# Designing a nanobody against a Cellvibrio antitoxin protein

The target is an antitoxin Xre-like helix-turn-helix domain-containing protein from Cellvibrio.

Target sequence: MSLLAATIKQQSSSAFTPEHARAALQWLHKMSGADYWNLAVEEQAELLGGIPKRTYHEWKRRALAGEAVELSRDTLERLSLLLGIAKALQIIAPAERAELAYRWFTTPNQNPVFQGLSPKDYAIARGSIEALYTVRRYYDAARG

Starting nanobody, numbered sequentially along the chain: EVQLVESGGGLVQAGGSLRLSCVASGITFKDNYFAWYRQPPGNERDWVATIGKRRTNYADSVKGRFTVSRDNAKNTLYLQMNSLEPEDTATYYCWDFRREIWGQGTLVTVSS

Predicted complex (target, then binder):
Amino acid sequence: MSLLAATIKQQSSSAFTPEHARAALQWLHKMSGADYWNLAVEEQAELLGGIPKRTYHEWKRRALAGEAVELSRDTLERLSLLLGIAKALQIIAPAERAELAYRWFTTPNQNPVFQGLSPKDYAIARGSIEALYTVRRYYDAARG
Amino acid sequence: EVQLVESGGGLVQAGGSLRLSCVASGITFKDNYFAWYRQPPGNERDWVATIGKRRTNYADSVKGRFTVSRDNAKNTLYLQMNSLEPEDTATYYCWDFRREIWGQGTLVTVSS
Repeated sequence: MSLLAATIKQQSSSAFTPEHARAALQWLHKMSGADYWNLAVEEQAELLGGIPKRTYHEWKRRALAGEAVELSRDTLERLSLLLGIAKALQIIAPAERAELAYRWFTTPNQNPVFQGLSPKDYAIARGSIEALYTVRRYYDAARG
Repeated sequence: EVQLVESGGGLVQAGGSLRLSCVASGITFKDNYFAWYRQPPGNERDWVATIGKRRTNYADSVKGRFTVSRDNAKNTLYLQMNSLEPEDTATYYCWDFRREIWGQGTLVTVSS
């Protein structure tokens, strides 16, 4: 059972809906801008599971137009992980240095788990959802 | 099937140089991330270097002495090792991040 199949989780858990999927894609589009994570379209697609570029462009176009977008369970889980990573980073960054939250995701990290890569490049290099969980757990452990 | 094959290992004197190759078969090499690791006798595998599309990163212990490069047309990853020291003695492996596979390794022995 996945986080999203926990739609079974009912309304009380605010389970992911088509509206949440659309909003998450809009969020990723904004977060991919130069002032944030500065992600190329290819990098965005890779983080979402190696989605073919044409498919990803179509999803983004529909989401930005306010239309429903059907996403697989894996894609939705990846979006949820990216949102969680972003939130964890914002919690960790000093209030007067909010830009560090964006920089840390995309700058080479000295922790051996990342093998000389930034957390972003580590997730892209591995391609697996496990890599996103690794990044998420790393930042969750650093919170506090 | 996808395979990685390392070659170029051997015996070399301290201060010498050696170039290792890793040939990937069964995949498109372009845009993939690869790493070199080494396993000294009786020890765990240690990260040596990682090469992506745009950047290469090195462990502190080899920085300035080792250089990774790639030839996408030949599906080959290279590790140029200069100023070799006895501590560089190890079996060297290449690693494909995406498929999570290792090569079989090539032994490098650095004598004093």

All structures and binding outcomes here are computational predictions rather than measurements.

## K53R

Replacing the nanobody's K53, in CDR2, with arginine is expected to help. The lysine has no consistent partner on the target, whereas the arginine forms a salt bridge with target E46. Both are positive, so the gain probably comes from arginine's longer reach and its guanidinium group, which pairs well with a carboxylate. This mutant becomes the baseline.

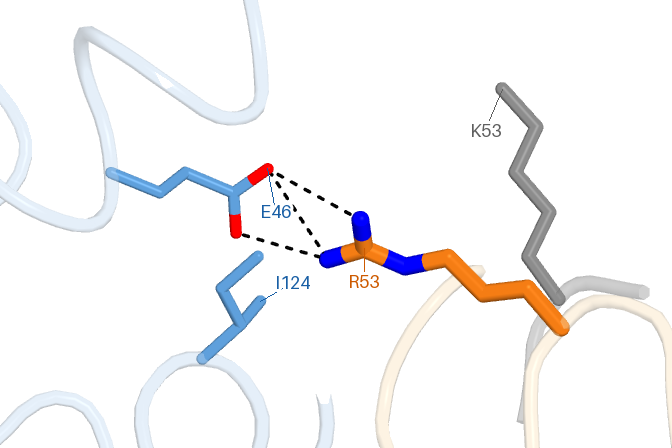
K53R beside target E46 and I124, with the old side chain in gray, the new one in orange and target residues in blue. The close-ups each come from a single predicted structure, whose polar contacts are dashed; the text counts only contacts that most of the models share.

## R54W

With R54W, also in CDR2, predicted affinity falls sharply. R54 only grazes target E43 in the baseline, yet the tryptophan mutant cannot be placed reliably on the target. So light a contact does not explain a loss this large, although the added bulk or missing charge may matter. R54 stays.

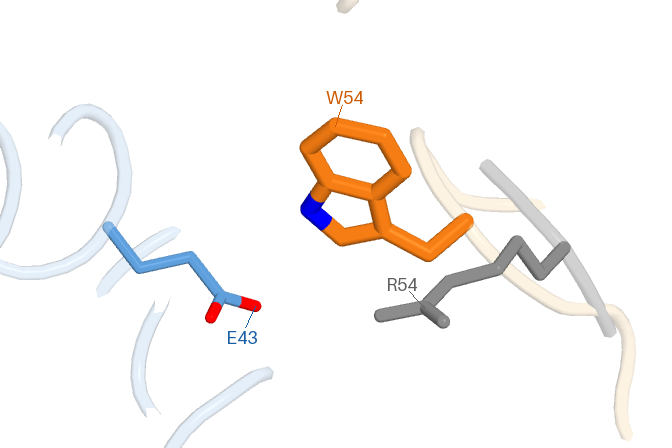
R54W shown with target E43.

## E100D

The CDR3 change E100D is computed to be unfavorable. Both acids form a salt bridge with target R126, and in the mutant that arginine also gains packing from nanobody W95 and a backbone hydrogen bond with nanobody F97. These contacts leave the decline unexplained, and the baseline keeps its glutamate.

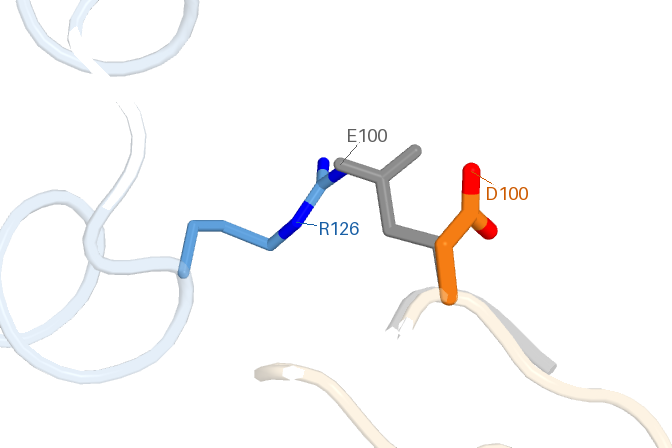
E100D shown with target R126.

## Y33S

Y33S, in CDR1, gives a poorer predicted binder. The tyrosine lies against target L117, D121 and A125 and hydrogen-bonds to D121. Serine retains a hydroxyl but is probably too short to fill the same space or reach the same partner. The mutant's placement is uncertain, and the change is dropped.

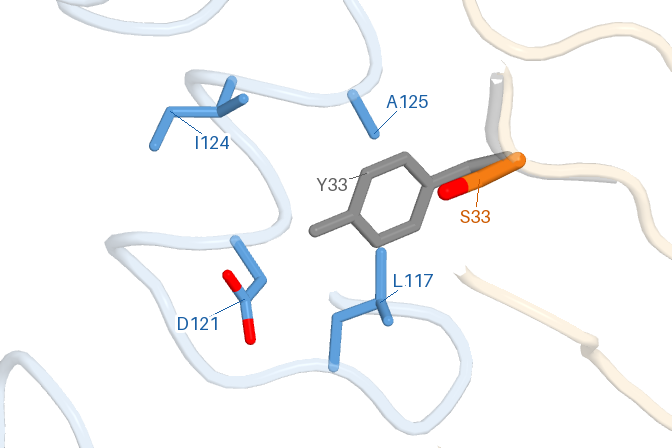
Y33S laid onto the baseline pose, with target L117, D121, I124 and A125.

## R98E

The modelled interaction gets much weaker with R98E in CDR3. In the baseline, R98 hydrogen-bonds to the backbone of target I124, and its own backbone pairs with that of target A125. The mutant has no dependable binding orientation. Glutamate's side chain cannot donate a hydrogen bond to a backbone carbonyl, and nearby target E46 may repel it. R98 is retained.

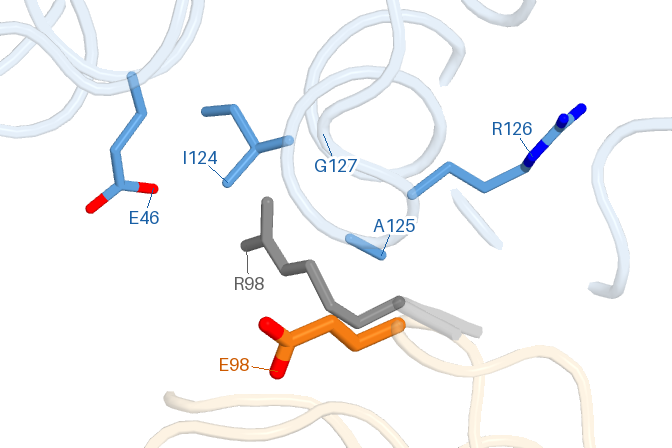
R98E shown with target E46, I124, A125, R126 and G127.

## R53F

Phenylalanine in place of the nanobody's R53 is expected to hurt considerably. An uncharged ring cannot reproduce the salt bridge to target E46, and the geometry of the complex becomes doubtful. A bulky nonpolar group is likely a poor neighbor for this acid, and the baseline stands.

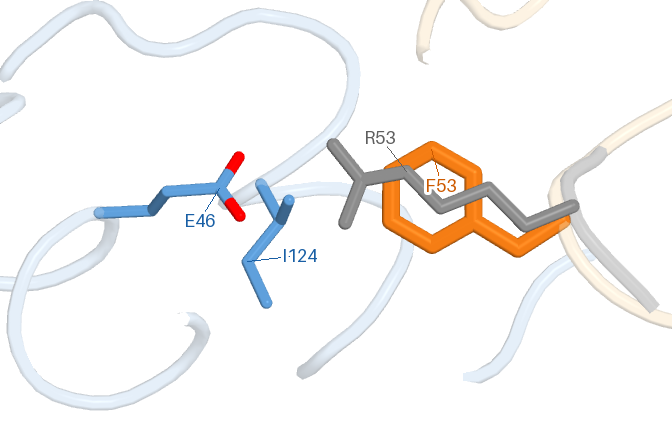
R53F laid onto the baseline pose, with target E46 and I124.

## Y33M

Predicted affinity drops steeply with Y33M, which is not adopted. Methionine is hydrophobic, but it has neither the flat ring that covers target L117, D121 and A125 nor the hydroxyl that bonds to D121. No trustworthy arrangement emerges for the mutant, suggesting that hydrophobicity alone is insufficient here.

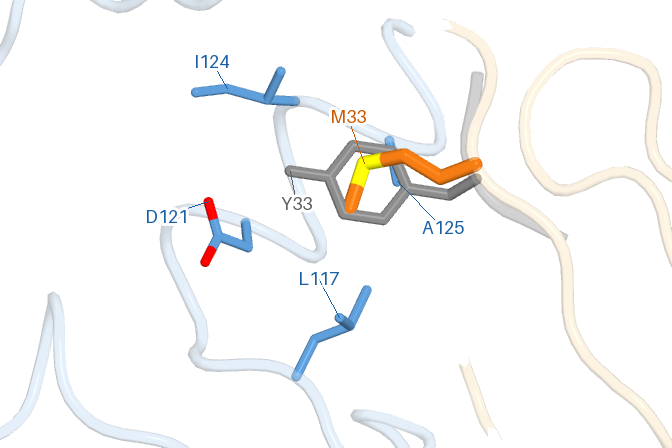
Y33M shown with target L117, D121, I124 and A125.

## Y33A

Y33A weakens the modelled interaction. The nanobody adopts a different pose, in which the alanine touches target A142 instead of the L117, D121 and A125 patch. The new contact reflects that shift, which is consistent with tyrosine helping to anchor the original orientation. Y33 remains in place.

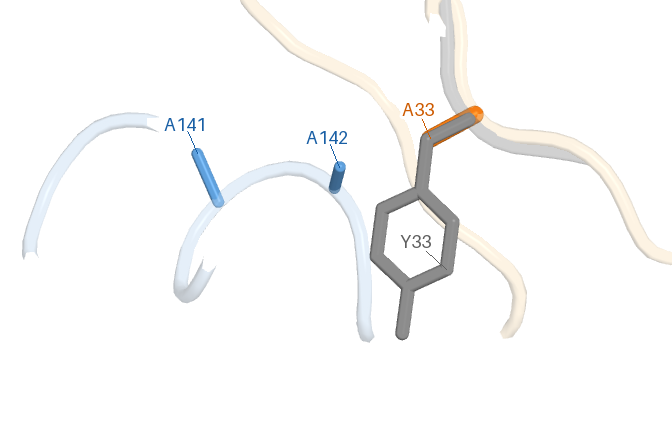
Y33A with target A141 and A142, the baseline nanobody laid onto the new pose.

## R98L

The R98L mutant is a far poorer predicted binder and is set aside. Leucine could in principle keep the main-chain pairing with target A125, but its side chain cannot replace the hydrogen bond to the target I124 backbone, and the binding mode is unresolved. Since a neutral residue also fares badly, charge repulsion is unlikely to be the whole explanation for R98E.

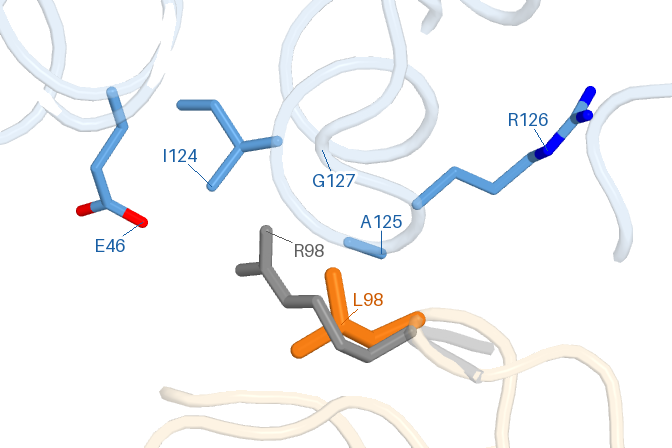
R98L laid onto the baseline pose, with target E46, I124, A125, R126 and G127.

## N57L

In CDR2, N57L is computed to be strongly unfavorable. The asparagine rests on G116 in a target loop and hydrogen-bonds to its backbone, while the leucine mutant finds no convincing fit. Glycine leaves the polar main chain accessible, and a purely hydrocarbon side chain probably suits that surface poorly. The baseline is unchanged.

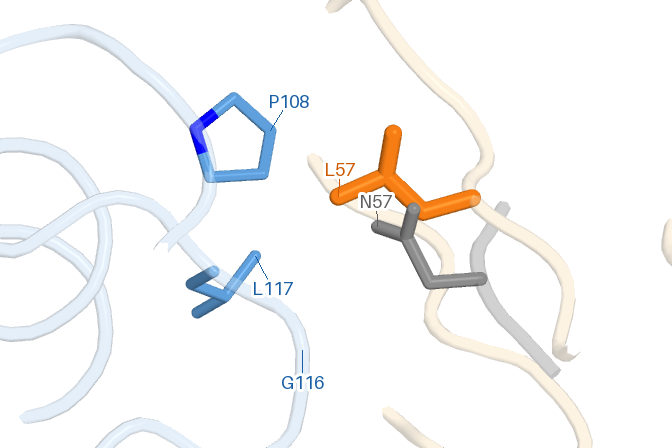
N57L shown with target P108, G116 and L117.

## Y33H

Histidine at nanobody position 33 makes the modelled interaction much weaker. Although aromatic and able to hydrogen-bond, it is smaller and more polar than tyrosine, and may be unable to cover target L117 and A125 while reaching D121. The mutant's pose is too uncertain to confirm this, and tyrosine is kept.

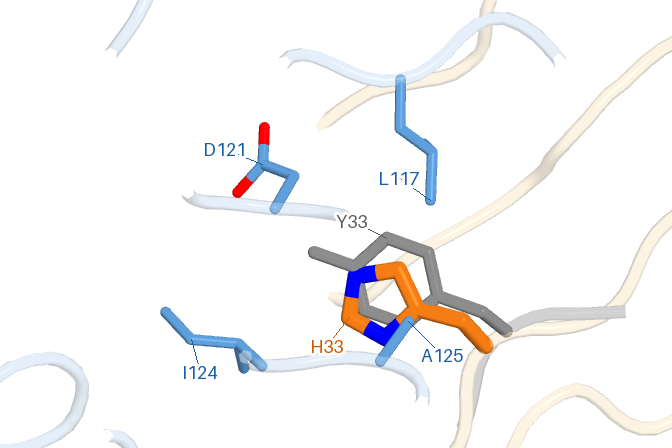
Y33H shown with target L117, D121, I124 and A125.

## R53S

Predicted affinity falls with R53S, so the change is not kept. Serine makes no lasting target contact, the salt bridge to target E46 disappears, and nanobody N57 loses its packing against target G116. The penalty is milder than for phenylalanine, perhaps because a small polar residue is easier to accommodate.

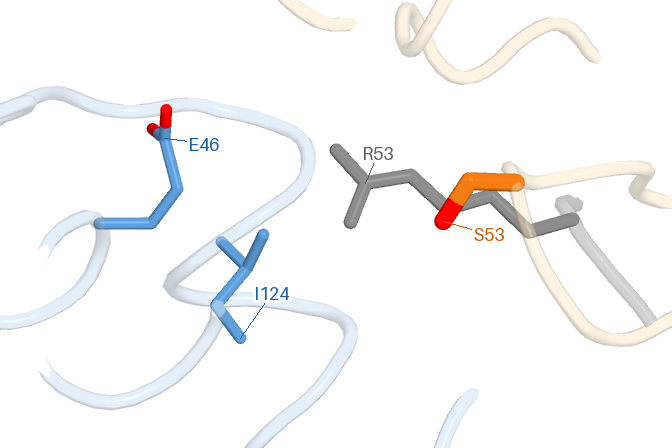
R53S shown with target E46 and I124.

## N57T

N57T yields a much better predicted binder. Like asparagine, threonine sits against target G116 and hydrogen-bonds to its backbone, so the contacts alone do not account for the gain. Its compact, beta-branched side chain may hold a polar group in place with less freedom to move. The new baseline carries K53R and N57T.

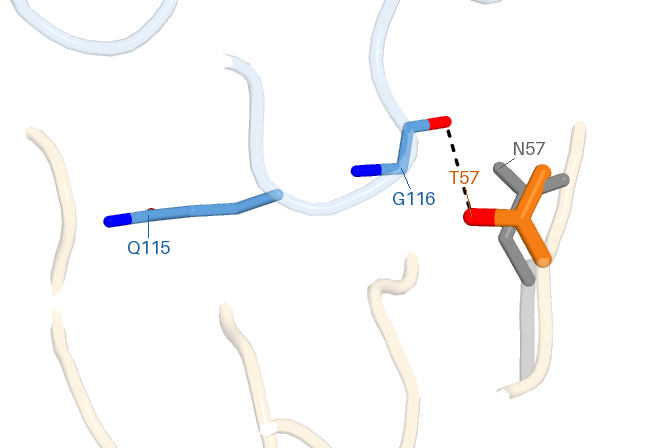
N57T shown with target Q115 and G116.

## R55Y

Predicted affinity rises with the CDR2 change R55Y. In the baseline, the arginine only leans on target P108. Tyrosine keeps that contact, extends the packing to target L117 and D121, and hydrogen-bonds to D121 and the backbone of target S118. A ring tipped with a hydroxyl seems well matched to this partly nonpolar, partly polar surface. R55Y joins K53R and N57T in the baseline.

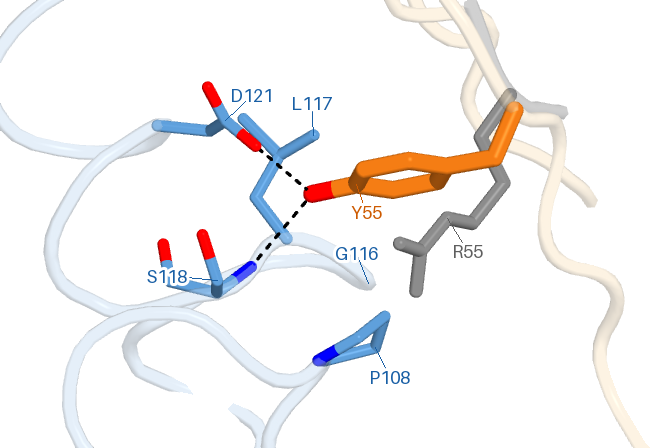
R55Y shown with target P108, G116, L117, S118 and D121.

## T28D

T28D, in CDR1, leaves predicted binding essentially unchanged. Neither residue engages the target consistently, which probably explains the tolerance. Nanobody R98 loses its packing against target R126 at no evident cost. The change is not carried forward.

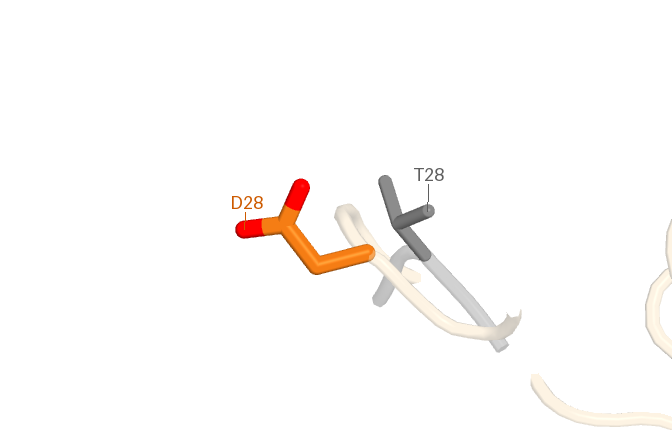
T28D, with no target residue close enough to be drawn.

## R53Y

R53Y is computed to be highly unfavorable. The salt bridge to target E46 is no longer possible, and the nanobody's position becomes unreliable. As with phenylalanine, a neutral aromatic residue appears to be a poor substitute, even with a hydroxyl added. The baseline retains R53.

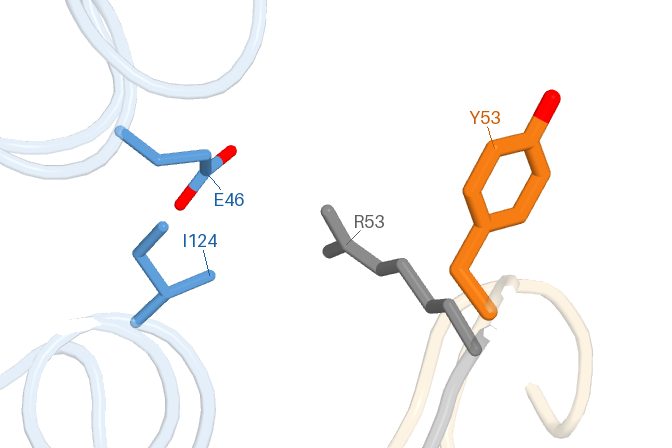
R53Y shown with target E46 and I124.

## Y33L

Y33L is expected to hurt substantially. Leucine still contacts target L117, D121 and A125, but lacks the hydrogen bond to D121. Other contacts also rearrange: target E46 pairs with nanobody R98 instead of R53, target R126 packs with nanobody E100 instead of R98, and nanobody T50 gains contact with target G116. The missing ring and hydroxyl, along with these shifts, may all contribute. The change is rejected.

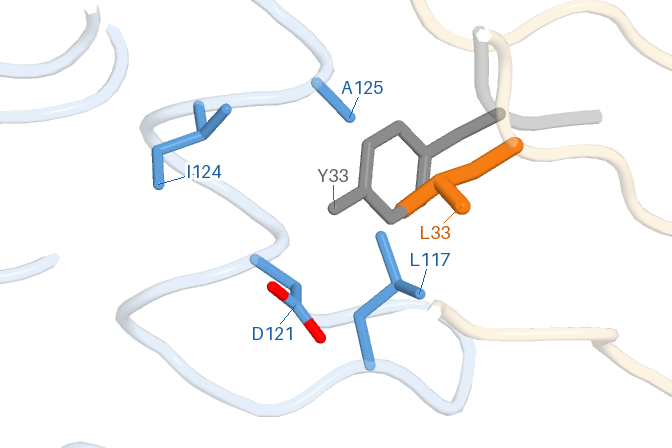
Y33L shown with target L117, D121, I124 and A125.

## Final design: K53R, N57T and R55Y

The best design combines three CDR2 changes. It is a far better predicted binder than the starting nanobody, and its interface is modelled with confidence.

Final sequence: EVQLVESGGGLVQAGGSLRLSCVASGITFKDNYFAWYRQPPGNERDWVATIGRRYTTYADSVKGRFTVSRDNAKNTLYLQMNSLEPEDTATYYCWDFRREIWGQGTLVTVSS

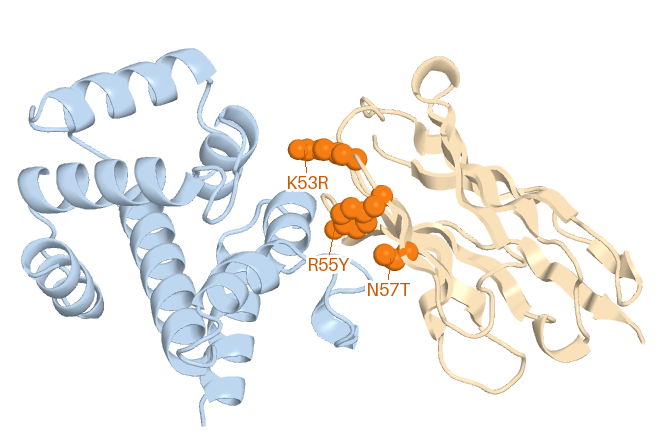
The final complex, with the target in pale blue, the nanobody in pale orange and the side chains of R53, Y55 and T57 as orange spheres.

The predictions favor a binder that covers the target's Q115–S118 loop and D121–R126 helical stretch with side chains that both pack and hydrogen-bond. Tyrosines at nanobody positions 33 and 55 each lie against target L117 and bond to D121, while a compact threonine at 57 meets the target G116 backbone. Arginine is preferred at 53, opposite target E46, and at 98, along the backbone of target I124–R126. Glutamate at 100 fares better than aspartate opposite target R126. Nanobody Y37, W47, T50 and F97 all contact target Q115, but their importance is untested.

The predictions disfavor swapping Y33 for small, aliphatic, methionine or histidine side chains, giving up arginine at 53 or 98, and placing tryptophan at 54 or leucine at 57. Added hydrophobic bulk is best avoided where it costs a hydrogen bond or salt bridge.